# Fitting a minibinder to a DNA repair methyltransferase

How can a small protein hold on to a surface where hydrocarbon side chains lie among glutamates and exposed backbone? It must cover the nonpolar groups while compensating any polar groups that lose their contact with water. That is the problem posed by this site on the methylated-DNA--[protein]-cysteine S-methyltransferase from Eubacteriales.

Target sequence: MQVQLIATSQGVSAAAWQNGLLEGVTLPHSCKETALATLCGYVKEKLSEKNICCDLTSLQKDFEKNMVLYFAGKPAGFNVPLNWEKLTPFQQRVLSIVQQIPYGEALSYGEIAELAGCRGGARAVGGAVGANPWLLAIPCHRVLAAKGGLGGFGCGREWKEKLLQMEKIQYKPSGS

Starting minibinder, 64 residues: RRRRRLRRRFFRRFGFSPNFQEILLKYADLVENGSTKGVTPSQIRIFRKNPRFFQQILRFLLRQ

Predicted structure:
Amino acid sequence: MQVQLIATSQGVSAAAWQNGLLEGVTLPHSCKETALATLCGYVKEKLSEKNICCDLTSLQKDFEKNMVLYFAGKPAGFNVPLNWEKLTPFQQRVLSIVQQIPYGEALSYGEIAELAGCRGGARAVGGAVGANPWLLAIPCHRVLAAKGGLGGFGCGREWKEKLLQMEKIQYKPSGS
Amino acid sequence: RRRRRLRRRFFRRFGFSPNFQEILLKYADLVENGSTKGVTPSQIRIFRKNPRFFQQILRFLLRQ
């Protein structure tokens, strides 16, 4: 498994690749060690500095460029092949819908449940959204609770609010 | 019918579930023909509340 480190204005992200597919990607961290540790949790493999590769494909270079643009406040897309094999069929149904949410837009957990054929299943959708190993490439931060409530986020609510604010997505702040 | 069949094949290539494909086809029919056939009240509400989400998916398909 090959690791790509990506320096952004918000810190260092880590992405894992295998057989031309993205296995996982983190939000930025203060250092590469923390990014690697987080990435290891997403892909459930032991990764170290020995896995870091500097000889990137054109796809990987474009992915890095879009990550840098995104954290510079510009709309960016992440159209790369993902490895869906480790996800359940339900997780795949949910995350394939989330993948389609445009920059600056949001859907609710309940709306995703309806689209996924699981009406009334907002809690189950929340579990599937939380299983996302490809931060930003599948924009789970664009999924909100009813009435625009923030909901949960695996990387912490502070990161979710930051991403929503960067994209100018309306949401109900904590304590309002 | 042939257009709906072609669109379903196209949606499948994107990994969309059968349920999501059917909802997208209902949205396309509503936009193109004004038909609400088989559309539930909750689906109408979702269409109204999230126009850019559905329009972007449909717009991509029309370019194919």

All structures here are computer models, and the binding outcomes are predicted from them rather than measured. Each variant is made from, and compared with, the baseline, meaning the best design so far. Mutations always refer to the binder.

## 1. N50M/F54V

Asn50, in a binder loop, touches target Leu107 and hydrogen-bonds to Glu111, while Phe54 in helix 4 rests against target Leu115. With both replaced, predicted affinity is far lower. The variant cannot be placed reliably; losing a hydrogen bond and shrinking a hydrophobic side chain could both contribute.

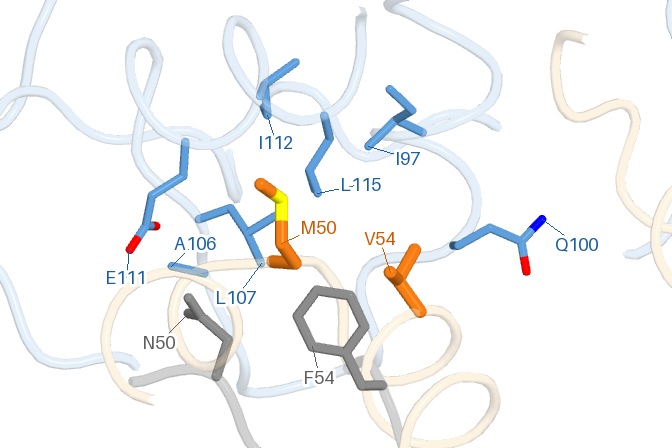
N50M/F54V is overlaid on the earlier pose, with old side chains gray, new ones orange, and target residues, including Leu107, Glu111 and Leu115, blue. Dashes in these pictures mark polar contacts in a single prediction; the text follows the consensus of the predictions, so the two can differ.

## 2. F20V/R52H

Phe20 in binder helix 2 covers target Ile97 and Leu115, and Arg52 in helix 4 forms a salt bridge with target Glu105. The variant ranks far worse and yields no trustworthy complex. Valine may fall short of the hydrophobic pair, and mostly neutral histidine is probably a poor substitute in the salt bridge.

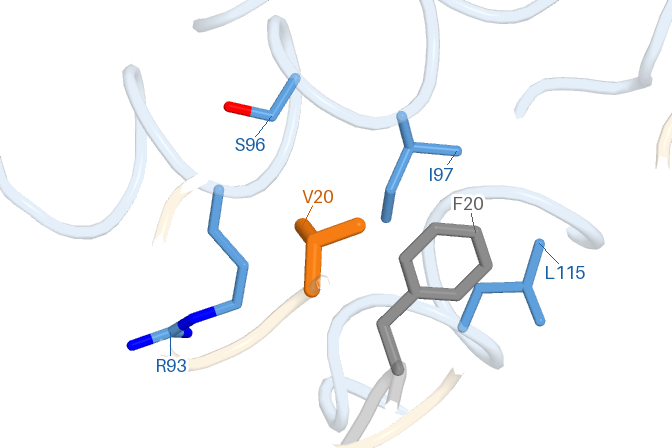
F20V is shown with target Arg93, Ser96, Ile97 and Leu115.

## 3. F20E/N50Q

This pair alters the binder's Phe20, over target Ile97 and Leu115, and its Asn50, bonded to target Glu111. The result is a large predicted loss, with the binding geometry unresolved. A carboxylate is costly to bury against hydrocarbon, and glutamine's extra length may misplace its amide.

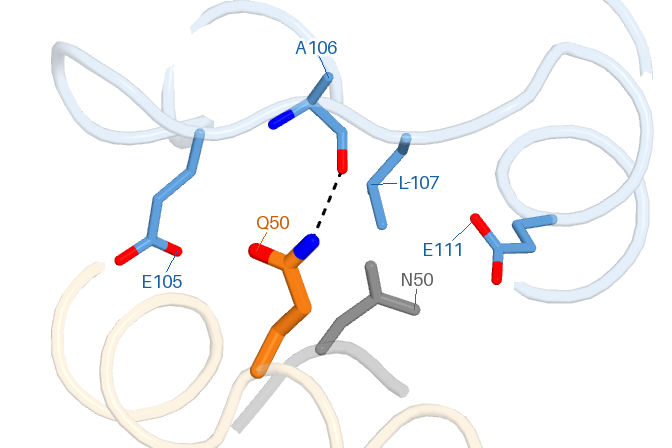
N50Q appears beside target Glu105, Ala106, Leu107 and Glu111.

## 4. F20W/K49N/F53M

Besides Phe20 and its hydrophobic contacts, this variant changes Lys49 in helix 3, which pairs with target Glu111, and Phe53 in helix 4, which nestles among target Gln100, Ile101, Pro102, Leu107 and Leu115. The combination is computed to be strongly unfavorable, and its placement is uncertain. Tryptophan and methionine remain hydrophobic, so altered shape or the missing lysine charge may be responsible.

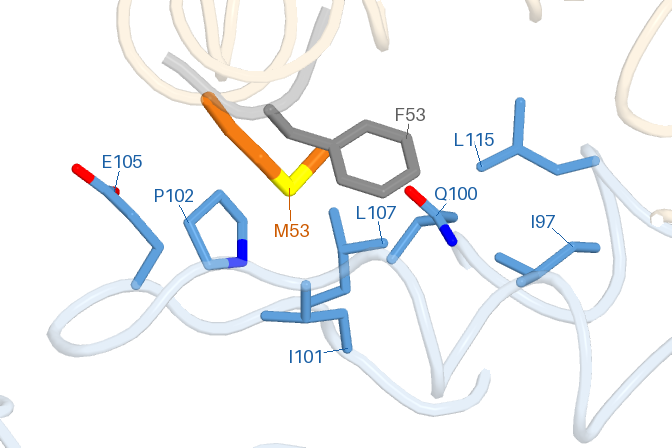
F53M is drawn among target residues including Ile101, Pro102, Leu107 and Leu115.

## 5. F16P/Q43M/K49Y

The binder's loop residue Phe16 lies against target Gln100. In helix 3, Gln43 grazes target Glu114 and Lys49 bridges to target Glu111. Predicted affinity is much lower after these substitutions.

Pro16 only brushes target Arg93, Met43 remains marginal, and Tyr49 finds no lasting partner. Binder Ser17 loses its contact with target Arg93. The lost packing and salt bridge apparently outweigh a new backbone hydrogen bond between binder Phe20 and target Leu115.

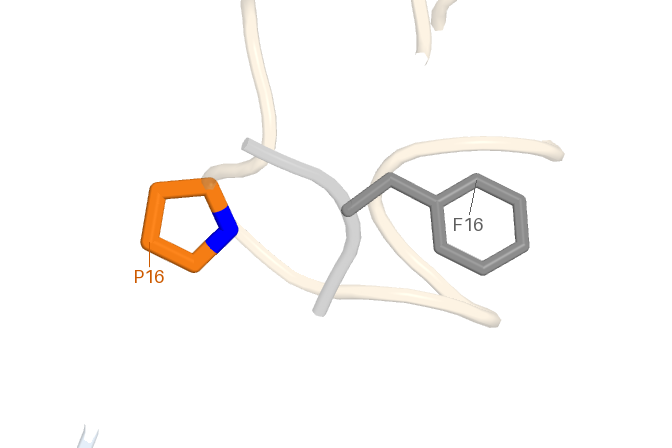
F16P is shown with the old binder overlaid on the new pose and no target residue close enough to draw.

## 6. I46H/F53N

Ile46 in binder helix 3 lies along target Glu111 and Glu114, while Phe53 occupies the patch around target Leu107. This variant ranks far worse. No dependable structure emerges, but making both side chains more polar plausibly reduces the benefit of burying them.

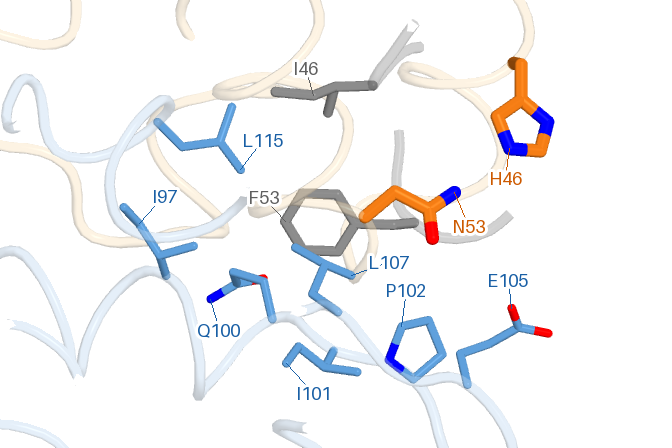
I46H/F53N is overlaid on the earlier pose, with target residues including Ile101, Leu107 and Leu115.

## 7. F16V/F53V

Both binder phenylalanines touch target Gln100, and Phe53 also spans the neighboring hydrophobic patch. Two valines bring a large predicted loss.

Val16 scarcely reaches target Gln100. Val53 contacts target Pro102, Glu105 and Leu107 but misses Gln100, Ile101 and Leu115. Binder helix 3 gains some packing, while its Ser17 and Asn19 contacts elsewhere diminish. The smaller side chains seem unable to cover the same surface.

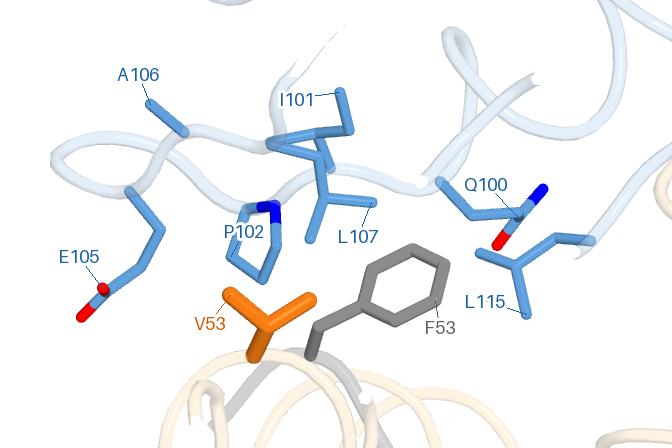
F53V is shown with target residues including Pro102, Glu105, Leu107 and Leu115.

## 8. I23R/I46H/F53V

Binder Ile23, in helix 2, shares target Leu115 with binder Phe53, and Ile46 adjoins target Glu111 and Glu114. Replacing all three is computed to be highly unfavorable and leaves no credible docking arrangement. Reduced hydrophobic coverage and a charge introduced near leucine are possible causes.

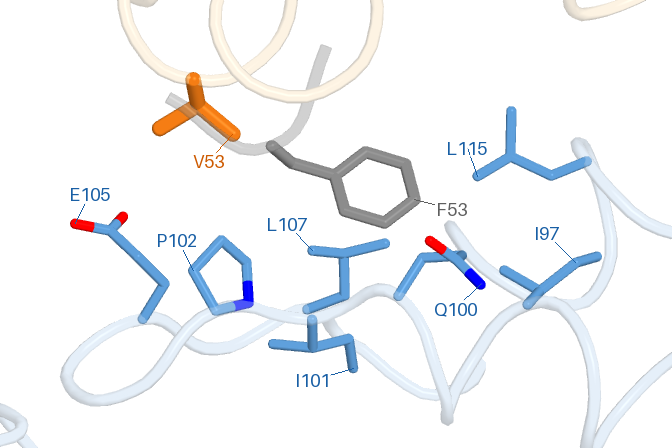
F53V is overlaid on the earlier pose near target Ile101, Pro102, Leu107 and Leu115.

## 9. N19H/S42R/N50H

Asn19 in binder helix 2 hydrogen-bonds to the backbone of target Glu114 and Leu115 and touches Gly117. Ser42 in helix 3 bonds to target Glu114, and Asn50 to target Glu111. The variant ranks better and becomes the baseline, carrying all three mutations forward.

His19 keeps the backbone bond to target Glu114 and lies against Ala116 and Gly117. Arg42 forms a salt bridge with target Glu114 and bonds to the Gly110 backbone. His50 retains its predecessor's contacts, adding packing against target Glu111 and a bond to the Ala106 backbone. Binder Gln43 also gains a hydrogen bond to target Glu114. Larger polar side chains probably engage this acidic region more fully, although no single mutation can be credited.

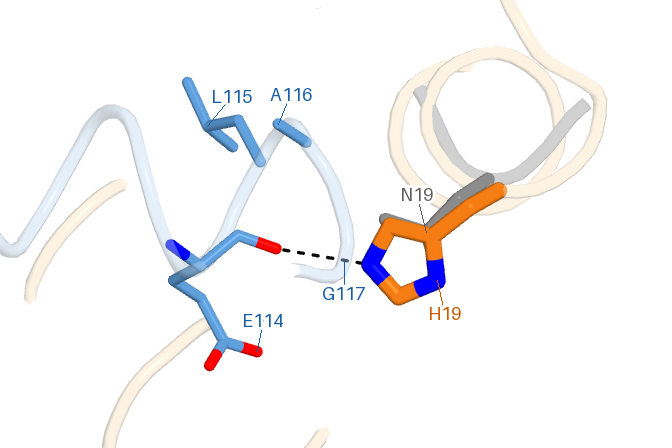
N19H appears with target Glu114, Leu115, Ala116 and Gly117.

## 10. I46R/H50E

Binder Ile46 rests on target Glu111 and Glu114, while His50 engages target Ala106, Leu107 and Glu111. Predicted affinity is far lower than for the new baseline, and the contacts cannot be assigned. Glu50 may repel target Glu111, and arginine may fit poorly at position 46 despite its complementary charge.

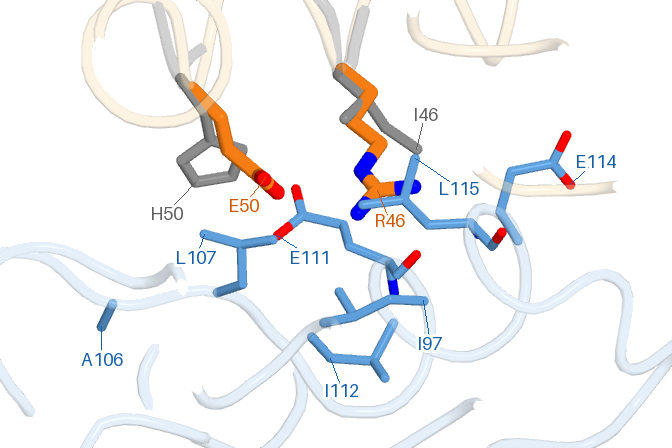
I46R/H50E is overlaid on the earlier pose near target Leu107, Glu111 and Glu114.

## 11. F16T/F20Y/F53I

In this baseline, Phe16 touches target Ser96 and Gln100, Phe20 covers target Ile97 and Leu115, and Phe53 spans the patch from target Pro102 to Leu115. The variant ranks much worse.

The binder shifts: Thr16 has no stable contact, Tyr20 moves to target Arg93 and Ser96, and Ile53 retains only target Ile101, Pro102 and Leu107. Binder Tyr27 and Gln43 now reach target Leu115, but His19 loses its backbone bond. Together, the original rings may help set the binder's orientation.

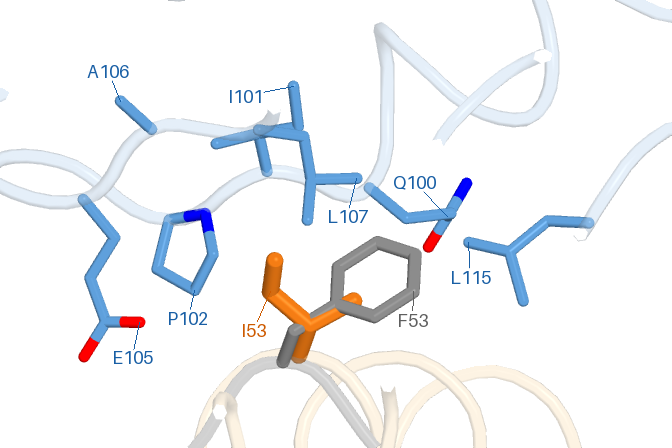
F53I is drawn with target residues including Ile101, Pro102 and Leu107.

## 12. F16E/F20Y/F53K

The same three binder rings, which cover the target around Ile97, Gln100 and Leu115, change again. A large predicted loss follows, without a reliable complex. Placing lysine's charge in a hydrophobic patch is one likely cost, alongside the changes to the other rings.

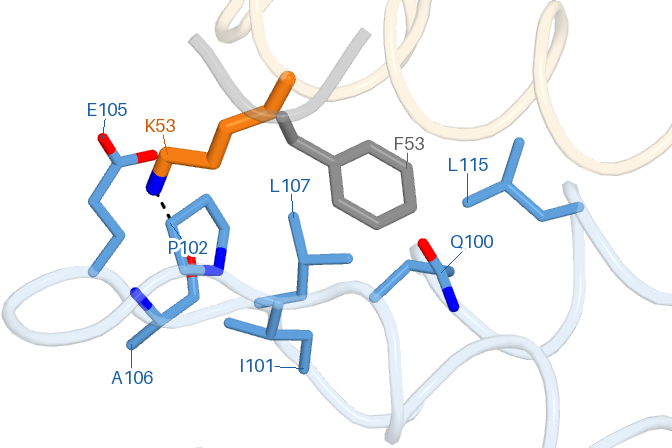
F53K appears among target residues including Pro102, Glu105, Leu107 and Leu115.

## 13. I23V/Q43N/F53R

Binder Ile23 and Phe53 both contact target Leu115, and Gln43 hydrogen-bonds to target Glu114. This set is computed to be very unfavorable, and the binder's position is undetermined. Arginine probably suits the nonpolar surroundings of position 53 poorly, though the shortened side chains could also matter.

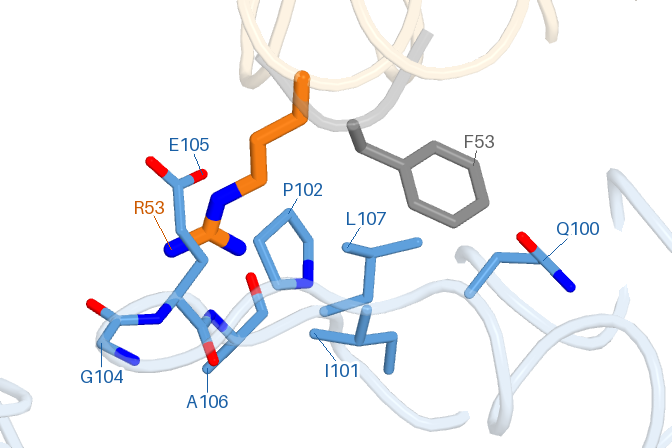
F53R is overlaid on the earlier pose near target Gln100, Pro102, Glu105 and Leu107.

## 14. S17Y/H19V/I46P

The binder's loop residue Ser17 touches target Arg93, His19 bonds to the target's Glu114 backbone, and Ile46 sits against target Glu111 and Glu114. Predicted affinity is much lower.

In a shifted complex, Tyr17 just skims target Leu115, while Val19 and Pro46 make no persistent contact. Binder Phe16 and Phe20 lose packing, and Arg42 approaches the like-charged target Arg119. Valine's side chain cannot hydrogen-bond, and proline may distort helix 3.

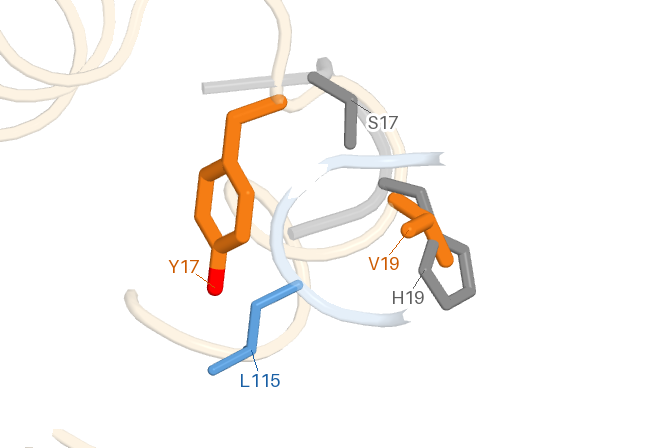
S17Y/H19V is shown with target Leu115 and the old binder overlaid on the new pose.

## 15. Q43E/I44L/R59E

Binder Gln43 bonds to target Glu114, whereas Ile44 in helix 3 and Arg59 in helix 4 have no regular target partner. The variant ranks about the same, so the baseline stays.

Leu44 and Glu59 remain off the interface. Glu43 trades the hydrogen bond for a like-charge approach to target Glu114. The contacts do not explain why this is tolerated.

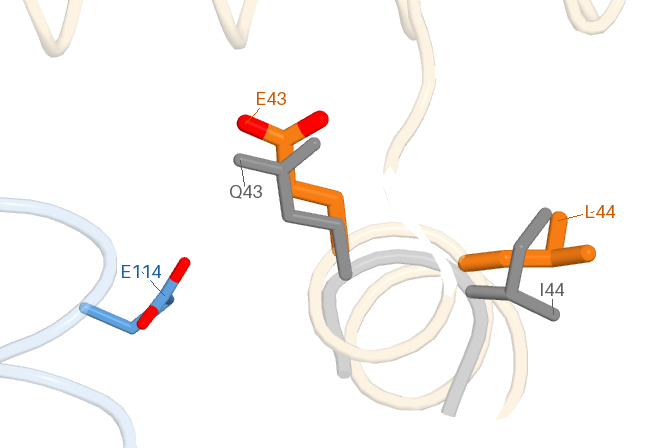
Q43E/I44L is shown with target Glu114.

## 16. I23V/L24I

In binder helix 2, Ile23 touches target Leu115, while Leu24 makes no consistent contact. Predicted affinity is essentially unchanged, and neither mutation is kept.

Val23 only grazes target Leu115, and Ile24 stays disengaged. Full contact at position 23 thus seems dispensable, suggesting that I23V is not the main cause of the loss in variant 13.

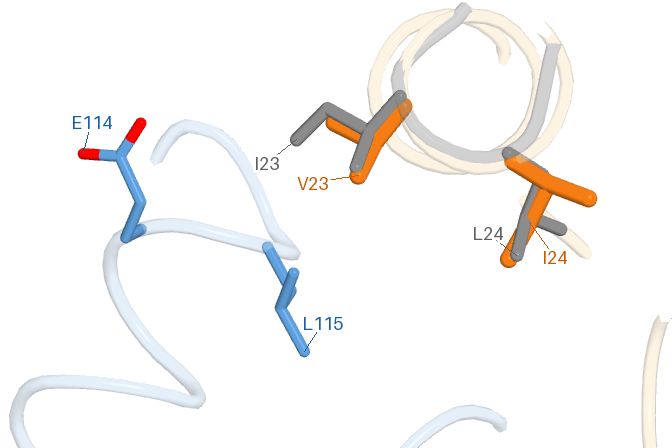
I23V/L24I appears with target Glu114 and Leu115.

## 17. F14H/Q56E

Phe14, in a binder loop, has no sustained target contact, and Gln56 in helix 4 rests against target Pro102. The pair gives a predicted gain and becomes the baseline.

His14 lies against target Trp84 and hydrogen-bonds to Gln92, while Glu56 keeps the proline contact. The backbone of binder Gly15 now bonds to target Ser96. Binder Arg52 adds contact with target Pro102 and a bond to the Tyr103 backbone, although His50 loses its bond to target Ala106. A broader interface plausibly explains the gain, but the two mutations' contributions cannot be separated.

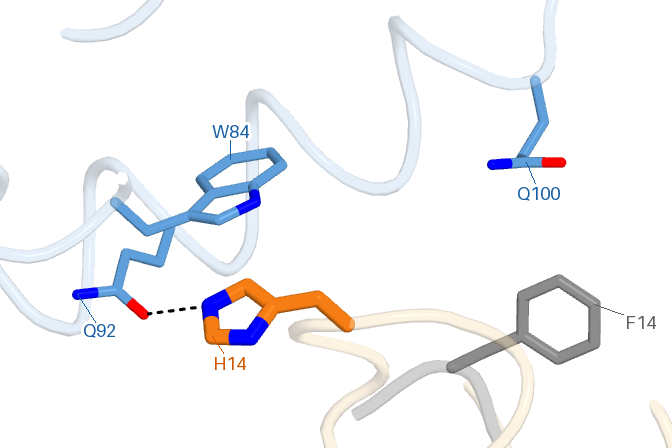
F14H is drawn with target Trp84, Gln92 and Gln100.

## What this target wants from a binder

Variant 17 is the best design overall, ranking better than the start and carrying F14H/N19H/S42R/N50H/Q56E.

Final sequence: RRRRRLRRRFFRRHGFSPHFQEILLKYADLVENGSTKGVTPRQIRIFRKHPRFFQEILRFLLRQ

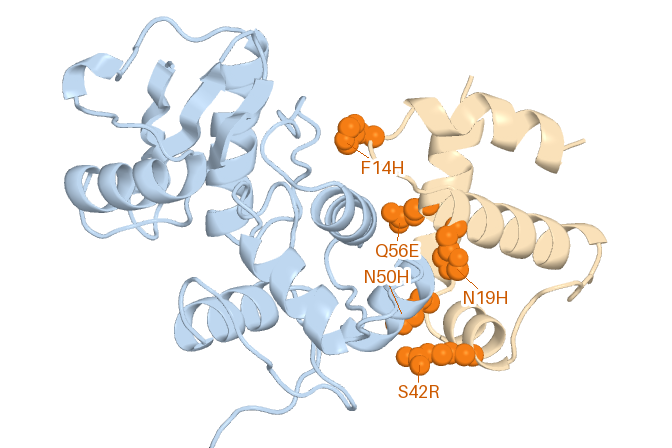
The final complex shows the target in pale blue, the binder in pale orange, and side chains that differ from the start as orange spheres.

The predictions favor a hydrophobic center: binder Phe53 among target Ile101, Pro102, Leu107 and Leu115, and binder Phe20 over target Ile97 and Leu115, flanked by the binder's Phe16, Ile46 and Phe54. Every variant altering one of these ranks far worse, though always with accompanying mutations.

Around that center, they favor positive or hydrogen-bonding side chains facing the glutamates: Arg52 for target Glu105, Lys49 and His50 for target Glu111, and Arg42 beside target Glu114. Histidines at binder positions 14 and 19 combine ring packing with hydrogen bonding. Positions 23, 24, 43, 44 and 59 tolerate the combinations tried in variants 15 and 16.

The models argue against shrinking, reshaping or charging the central phenylalanines, removing the salt bridges from Lys49 and Arg52, placing an acid at position 50, or putting proline into helix 3.